Scientist: A helical tryptophan marks this site on a nuclear transport factor 2 family protein from Sporichthya.

The target sequence is: MSEKVRADITEALHRYCRGIDRMDADLIRSVYHSDGYDDHGDVFRGSVEDYITWVLNVLAERFDSTMHTLTNITIEQDGGVAHVESYLIAYHVTKGGGSLKVFGARYVDRFEDRPGAGWRIAHRTLVSEWQTEQTGFVATPPGTAPAARDRTDPSYRRD

The starting minibinder is: MTEEELRKKARELLKLLREQGADSEELERAVESIVRVIENAGKGEVRPEDRAMIVWDTQQAGSSSPKHDPAELRRMIKELLALADELARENR

Predicted complex (target, then binder):
Amino acid sequence: MSEKVRADITEALHRYCRGIDRMDADLIRSVYHSDGYDDHGDVFRGSVEDYITWVLNVLAERFDSTMHTLTNITIEQDGGVAHVESYLIAYHVTKGGGSLKVFGARYVDRFEDRPGAGWRIAHRTLVSEWQTEQTGFVATPPGTAPAARDRTDPSYRRD
Amino acid sequence: MTEEELRKKARELLKLLREQGADSEELERAVESIVRVIENAGKGEVRPEDRAMIVWDTQQAGSSSPKHDPAELRRMIKELLALADELARENR
């Protein structure tokens, strides 16, 4: 596996996390092939477009903010296909700021390299490991740069 | 099964949750939402977004000390959703 292939796949994984945390449908879509499939188990299985609609609805209705973090990324390439596993710790502030839910999971992905699109997810399975919920955290520290789940977030500024 | 019978089942499930003293806000939201879904199913519609939120809340439900197995409650909710889908098809 070349260093370029590793970098391209790793960037796609991080772009997904940013897309979810900023609720940016275009970023999320950019990580999947147009015919891609997402399997979140019983809560959702389906196409990329249906996944984007579903996940953004859950995030809007149940959470004020999220932070998805990936570690332990392993990539096994076989020509134009790569089998990718990543470990996920995803922090979710519940709507109203009452608790912090933390999901421990893994993404088990089949990436494919396709002409004109490059390396993108063809099939993703979320494998849940554990979850926890806690209180007593500070949801939004005063006097800091405001986070946003839209294009007003500072991360979209280029000046 | 009729809309009224489905509503009765949903109310019974909510009563069981409350009798346990369970603090599963997710399960309570799911059952309350099922009542609305049953009303719409009586008019021939089950909105995909309403179904999705019930399934999400049901899977997220934690249980600190229920008298009933949380997996049993999840199965009952899934059964009610399937019956609501059937009712919607019958009323279209």

How are swaps in the binder judged?

Colleague: Each variant is compared with the parent, the best design so far. All structures and outcomes come from computation, not experiment.

Scientist: Take E49A+A52Y. Binder E49 grazes target N57, and A52 grazes target W54.

Colleague: Predicted binding is about unchanged, so the parent stays. The pose shifts: A49 meets target E61 and R62, and Y52 meets target W54, V58 and F63. Salt bridges to target K101 and D42 disappear, perhaps cancelling the new packing.

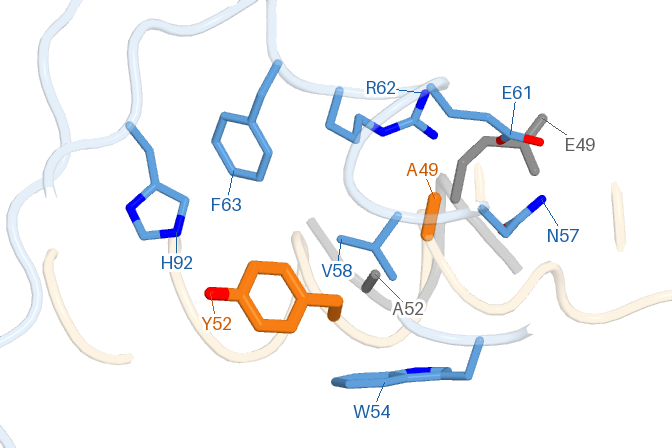
E49A+A52Y near target W54, V58 and R62, with the old binder laid onto the new pose, old side chains gray, new ones orange and target residues blue. Only one of the repeated predictions is pictured each time, with dashes for its possible hydrogen bonds; the text goes by what most predictions agree on, which may be fewer bonds.

Scientist: And R29Y? Binder R29 lies against target R62.

Colleague: It is a better predicted binder and becomes the parent. Y29 keeps that contact, and binder E32 gains a salt bridge to the same arginine. Removing repulsion between positive charges probably helps.

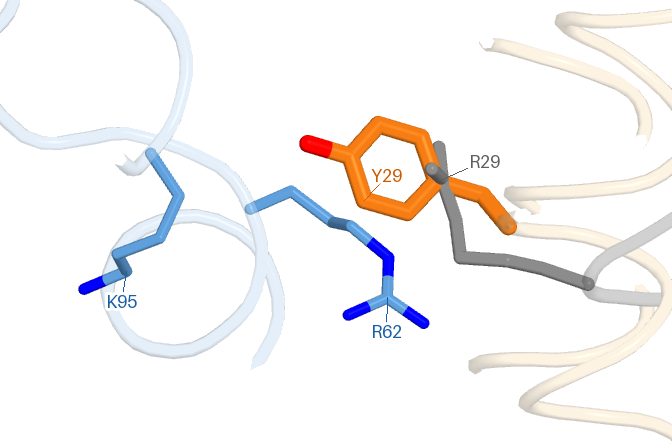
R29Y beside target R62 and K95.

Scientist: What about W56M? Binder W56 nestles among target V43, W54, V58, F63 and F103.

Colleague: That makes a far poorer predicted binder, with no reliable pose. Flexible methionine probably cannot replace a broad ring in this hydrophobic patch.

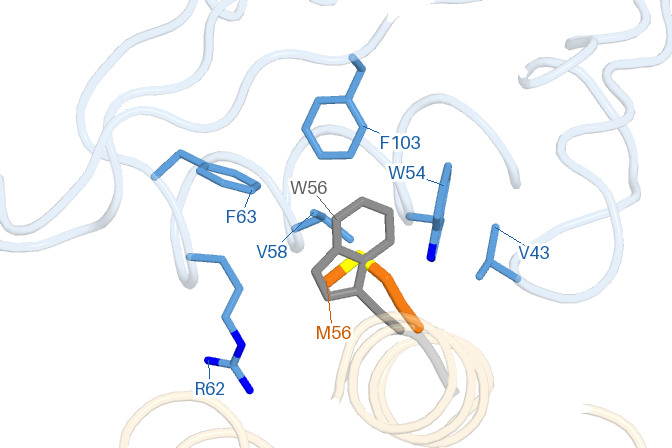
W56M among target V43, W54, V58, F63 and F103.

Scientist: Y29F+E32P? Both old residues contact target R62, through packing and a salt bridge respectively.

Colleague: The variant is a far poorer predicted binder and cannot be placed confidently. Proline may disrupt helix 2, though the lost hydroxyl could also matter.

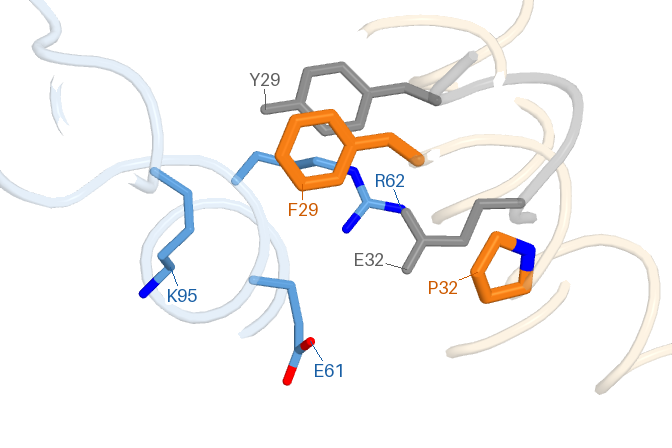
Y29F+E32P near target E61, R62 and K95.

Scientist: Consider A52G+I54A+D57N. Binder A52 brushes target W54, I54 has no lasting contact, and D57 forms a salt bridge with target R62.

Colleague: This better predicted binder is the new parent. Binder N57 hydrogen-bonds to target R62, which now pairs with binder E26 instead of E32, and binder E49 settles against target T53 and W54. Trimming side chains may let helix 3 seat differently, but no swap is isolated.

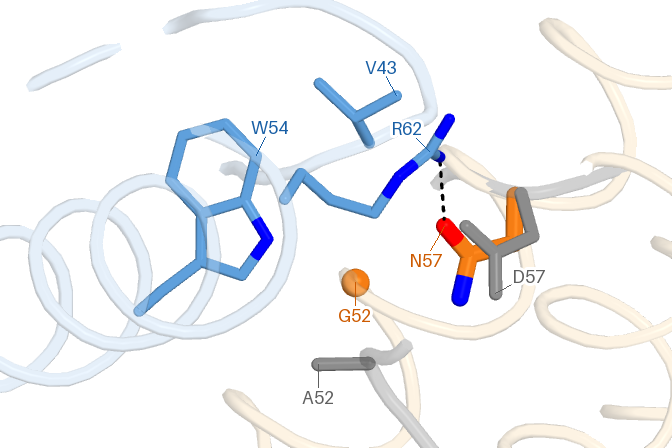
D57N and A52G with target V43, W54 and R62.

Scientist: S24P+M53V+V55A? Binder S24 makes no steady contact, M53 rests on target N57, V58 and E61, and V55 on target D42 and V43.

Colleague: It is a comparable predicted binder and is not kept. V53 only skims the target, while A55 retains target V43. The lost packing may matter little.

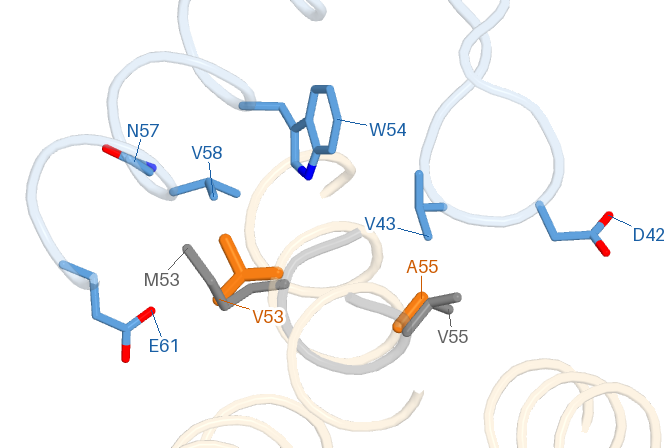
M53V and V55A near target D42, V43, N57, V58 and E61.

Scientist: How about E49S+W56Y? Binder E49 touches target T53 and W54, while W56 touches target V43, V58, F63 and F103.

Colleague: The pair gives a better predicted binder and carries forward. S49 keeps the same partners, Y56 meets target V43, V58 and R62, and binder N57 gains a hydrogen bond to target E61. Tyrosine plausibly preserves the aromatic surface that methionine lacks, though either swap could supply the gain.

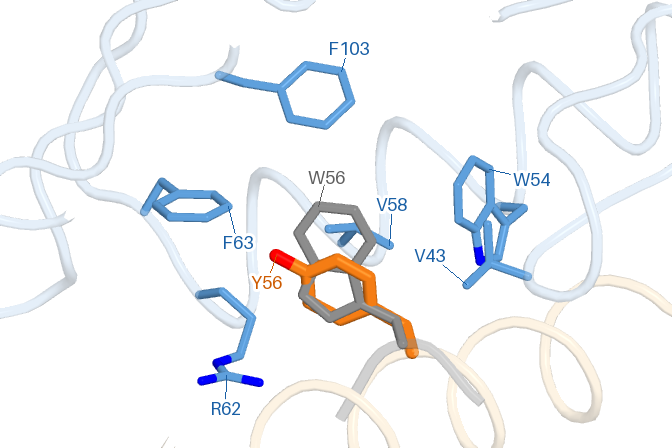
W56Y among target V43, V58, R62, F63 and F103.

Scientist: V55A+Q59Y? Binder V55 sits against target D42 and V43, which Q59 scarcely reaches.

Colleague: The result is a better predicted binder, now the parent. Y59 covers both residues and hydrogen-bonds to target D42, while binder Y56 picks up target W54. The tyrosine is the likelier contributor, since V55A also appears in a neutral variant, but they may cooperate.

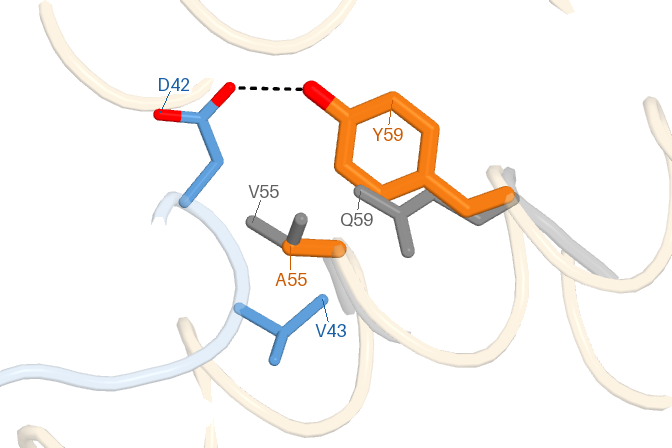
V55A+Q59Y beside target D42 and V43.

Scientist: What of S24P+S63F+S65A+K78L? Binder S63 grazes target Q131 and K78 grazes target D42. The others lack steady contacts.

Colleague: Together they make a better predicted binder, and all are kept. Binder F63 lies against target Q131, and L78 against target D42. Fuller packing at these spots may explain it, although the swaps are not separated.

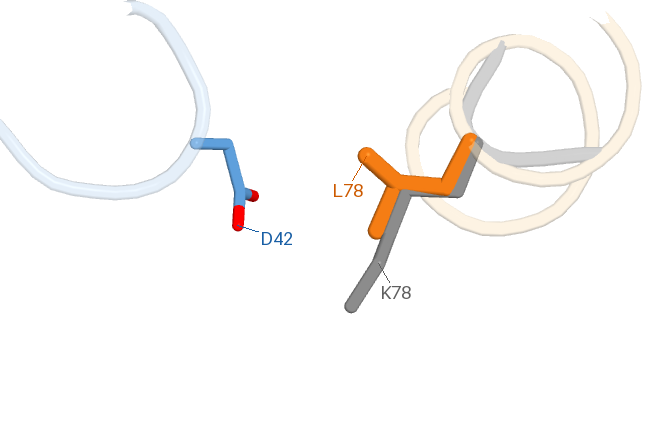
K78L beside target D42.

Scientist: N40R+P48A+Y59L+F63I? Binder N40 has no regular partner, P48 touches target D50, Y59 engages target D42 and V43, and binder F63 touches target Q131.

Colleague: This is a far poorer predicted binder, lacking a dependable pose. Leucine cannot make tyrosine's hydrogen bond, but several contacts change together, so the cause is uncertain.

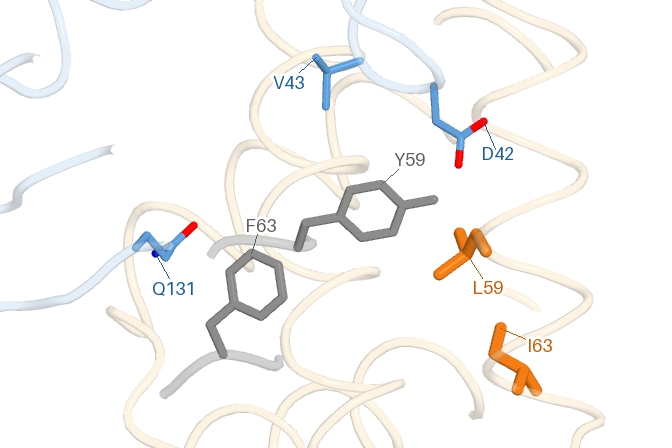
Y59L and F63I near target D42, V43 and Q131, with the variant laid onto the earlier design's pose.

Scientist: And K8A+D85S? Neither binder residue, in helices 1 and 4, steadily contacts the target.

Colleague: Predicted binding stays level, and the parent stands. Neither replacement engages the target, which probably explains why.

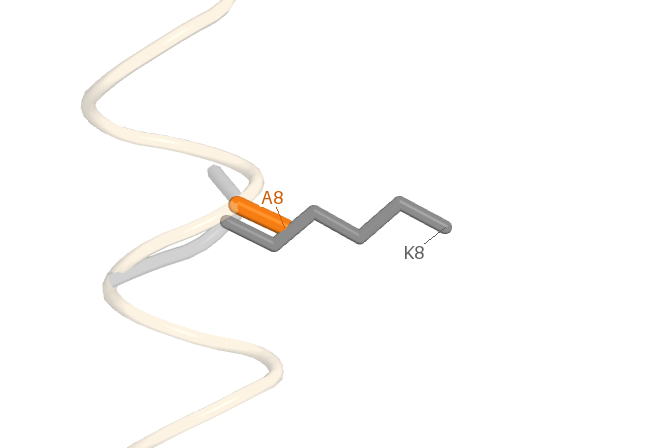
K8A, with no target residue close enough to draw.

Scientist: Y56V+N57Y+R74N? Binder Y56 lies on target V43, W54, V58 and R62. Binder N57 hydrogen-bonds to target R62, and binder R74 forms a salt bridge with target D42.

Colleague: A far poorer predicted binder results, and no convincing pose emerges. Losing the ring at 56 echoes W56M, though removing the polar partners could contribute too.

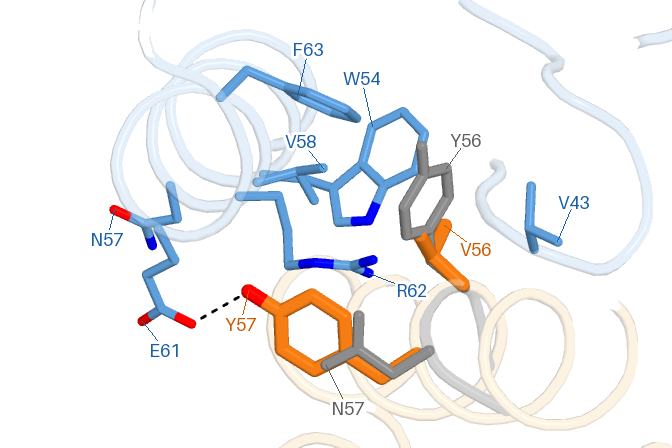
Y56V and N57Y near target V43, W54, V58 and R62.

Scientist: What about E32K+M53V+A88N? Only binder M53 has steady contacts, with target N57, V58 and E61.

Colleague: It becomes the parent, being a better predicted binder. V53 touches only lightly, K32 and N88 have no steady partners, and binder Q60 gains packing against target R62. These contacts do not clearly explain the improvement.

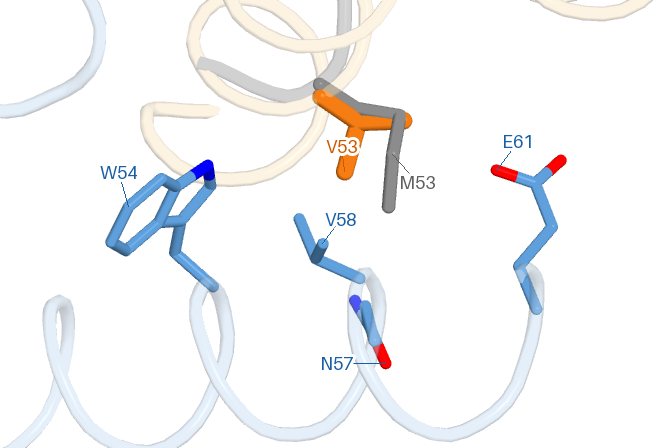
M53V near target W54, N57, V58 and E61.

Scientist: R36K+N40Q+F63P? Binder F63 rests on target Q131, while the other two have no lasting contact.

Colleague: That variant is a poorer predicted binder. P63 hardly reaches target Q131, and proline may also unsettle helix 3, although the accompanying swaps cannot be excluded.

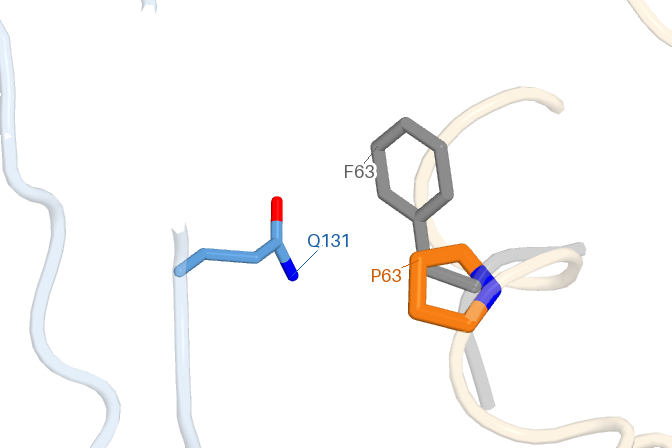
F63P beside target Q131.

Scientist: Y29W+Y59E? Binder Y29 leans on target E61 and R62. Binder Y59 covers target D42 and V43, hydrogen-bonding to the aspartate.

Colleague: They yield a poorer predicted binder. W29 keeps its partners, but E59 retains only target V43, and binder Y56 loses target V43, W54 and R62. Repulsion between glutamate and target D42 is plausible, as is disturbance from the bulkier tryptophan.

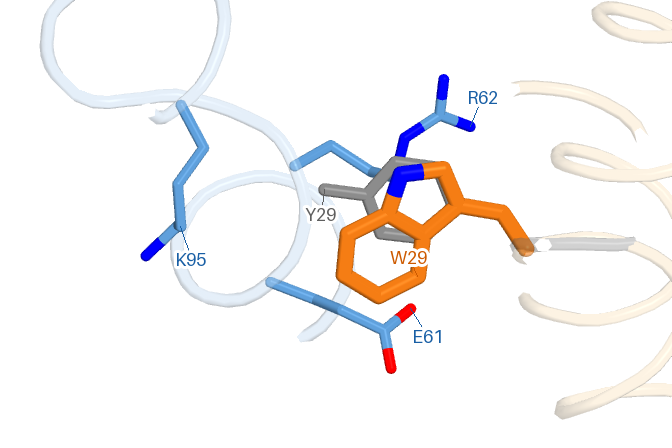
Y29W near target E61, R62 and K95.

Scientist: And R51I+G52Y? Binder R51 brushes target D42, and the backbone of binder G52 hydrogen-bonds to target W54.

Colleague: This one is a far poorer predicted binder. Y52 keeps that bond, contacts target F44 and W54, and hydrogen-bonds to target R45's backbone. However, I51 has no steady contact, and binder P48 and S49 lose target D50, T53 and W54. As with A52Y, the ring may gain contacts by displacing others, though that earlier variant breaks even, so R51I or the changed surroundings may matter.

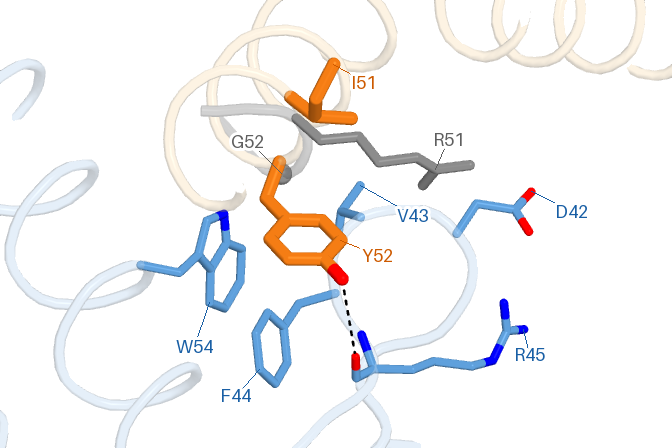
R51I+G52Y near target D42, F44, R45 and W54.

Scientist: Which design is best overall?

Colleague: The parent that emerges from E32K+M53V+A88N. It has a confidently modelled interface and is a far better predicted binder than the start.

Its sequence is: MTEEELRKKARELLKLLREQGADPEELEYAVKSIVRVIENAGKGEVRPSDRGVAAYNTYQAGFSAPKHDPAELRRMILELLALADELNRENR

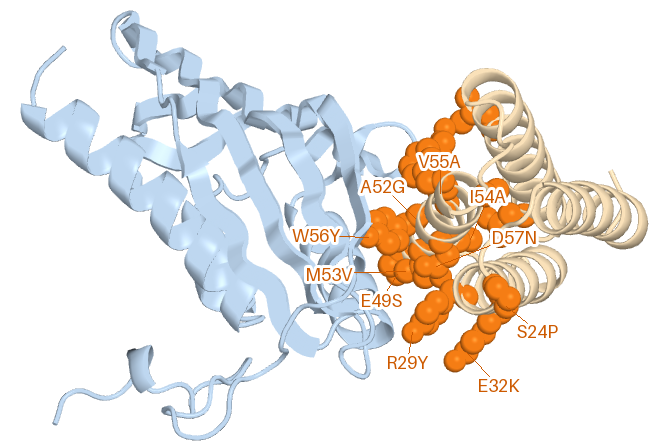
The whole final complex, with the target pale blue, the binder pale orange and side chains that differ from the start as orange spheres.

Scientist: So what does this target want?

Colleague: The predictions favor an interface carried by binder helix 3, with an aromatic residue at 56 against target V43, W54, V58 and F63. They favor tyrosine at binder 59 for target D42 and V43, and compact residues at binder 48, 49, 52 and 55.

Around target R62, they favor binder Y29 over arginine, with an acidic E26 nearby. Binder N57 supplies hydrogen bonds to target E61 and R62, and binder Q60 to target K101 and Q131. Binder F63 covers target Q131, while binder R74 and L78 offer charge and packing to target D42.

The predictions argue against losing the ring at binder 56. Less certainly, because those swaps come in groups, they also discourage proline at binder 32 or 63, leucine or glutamate at 59, and bulk at 52.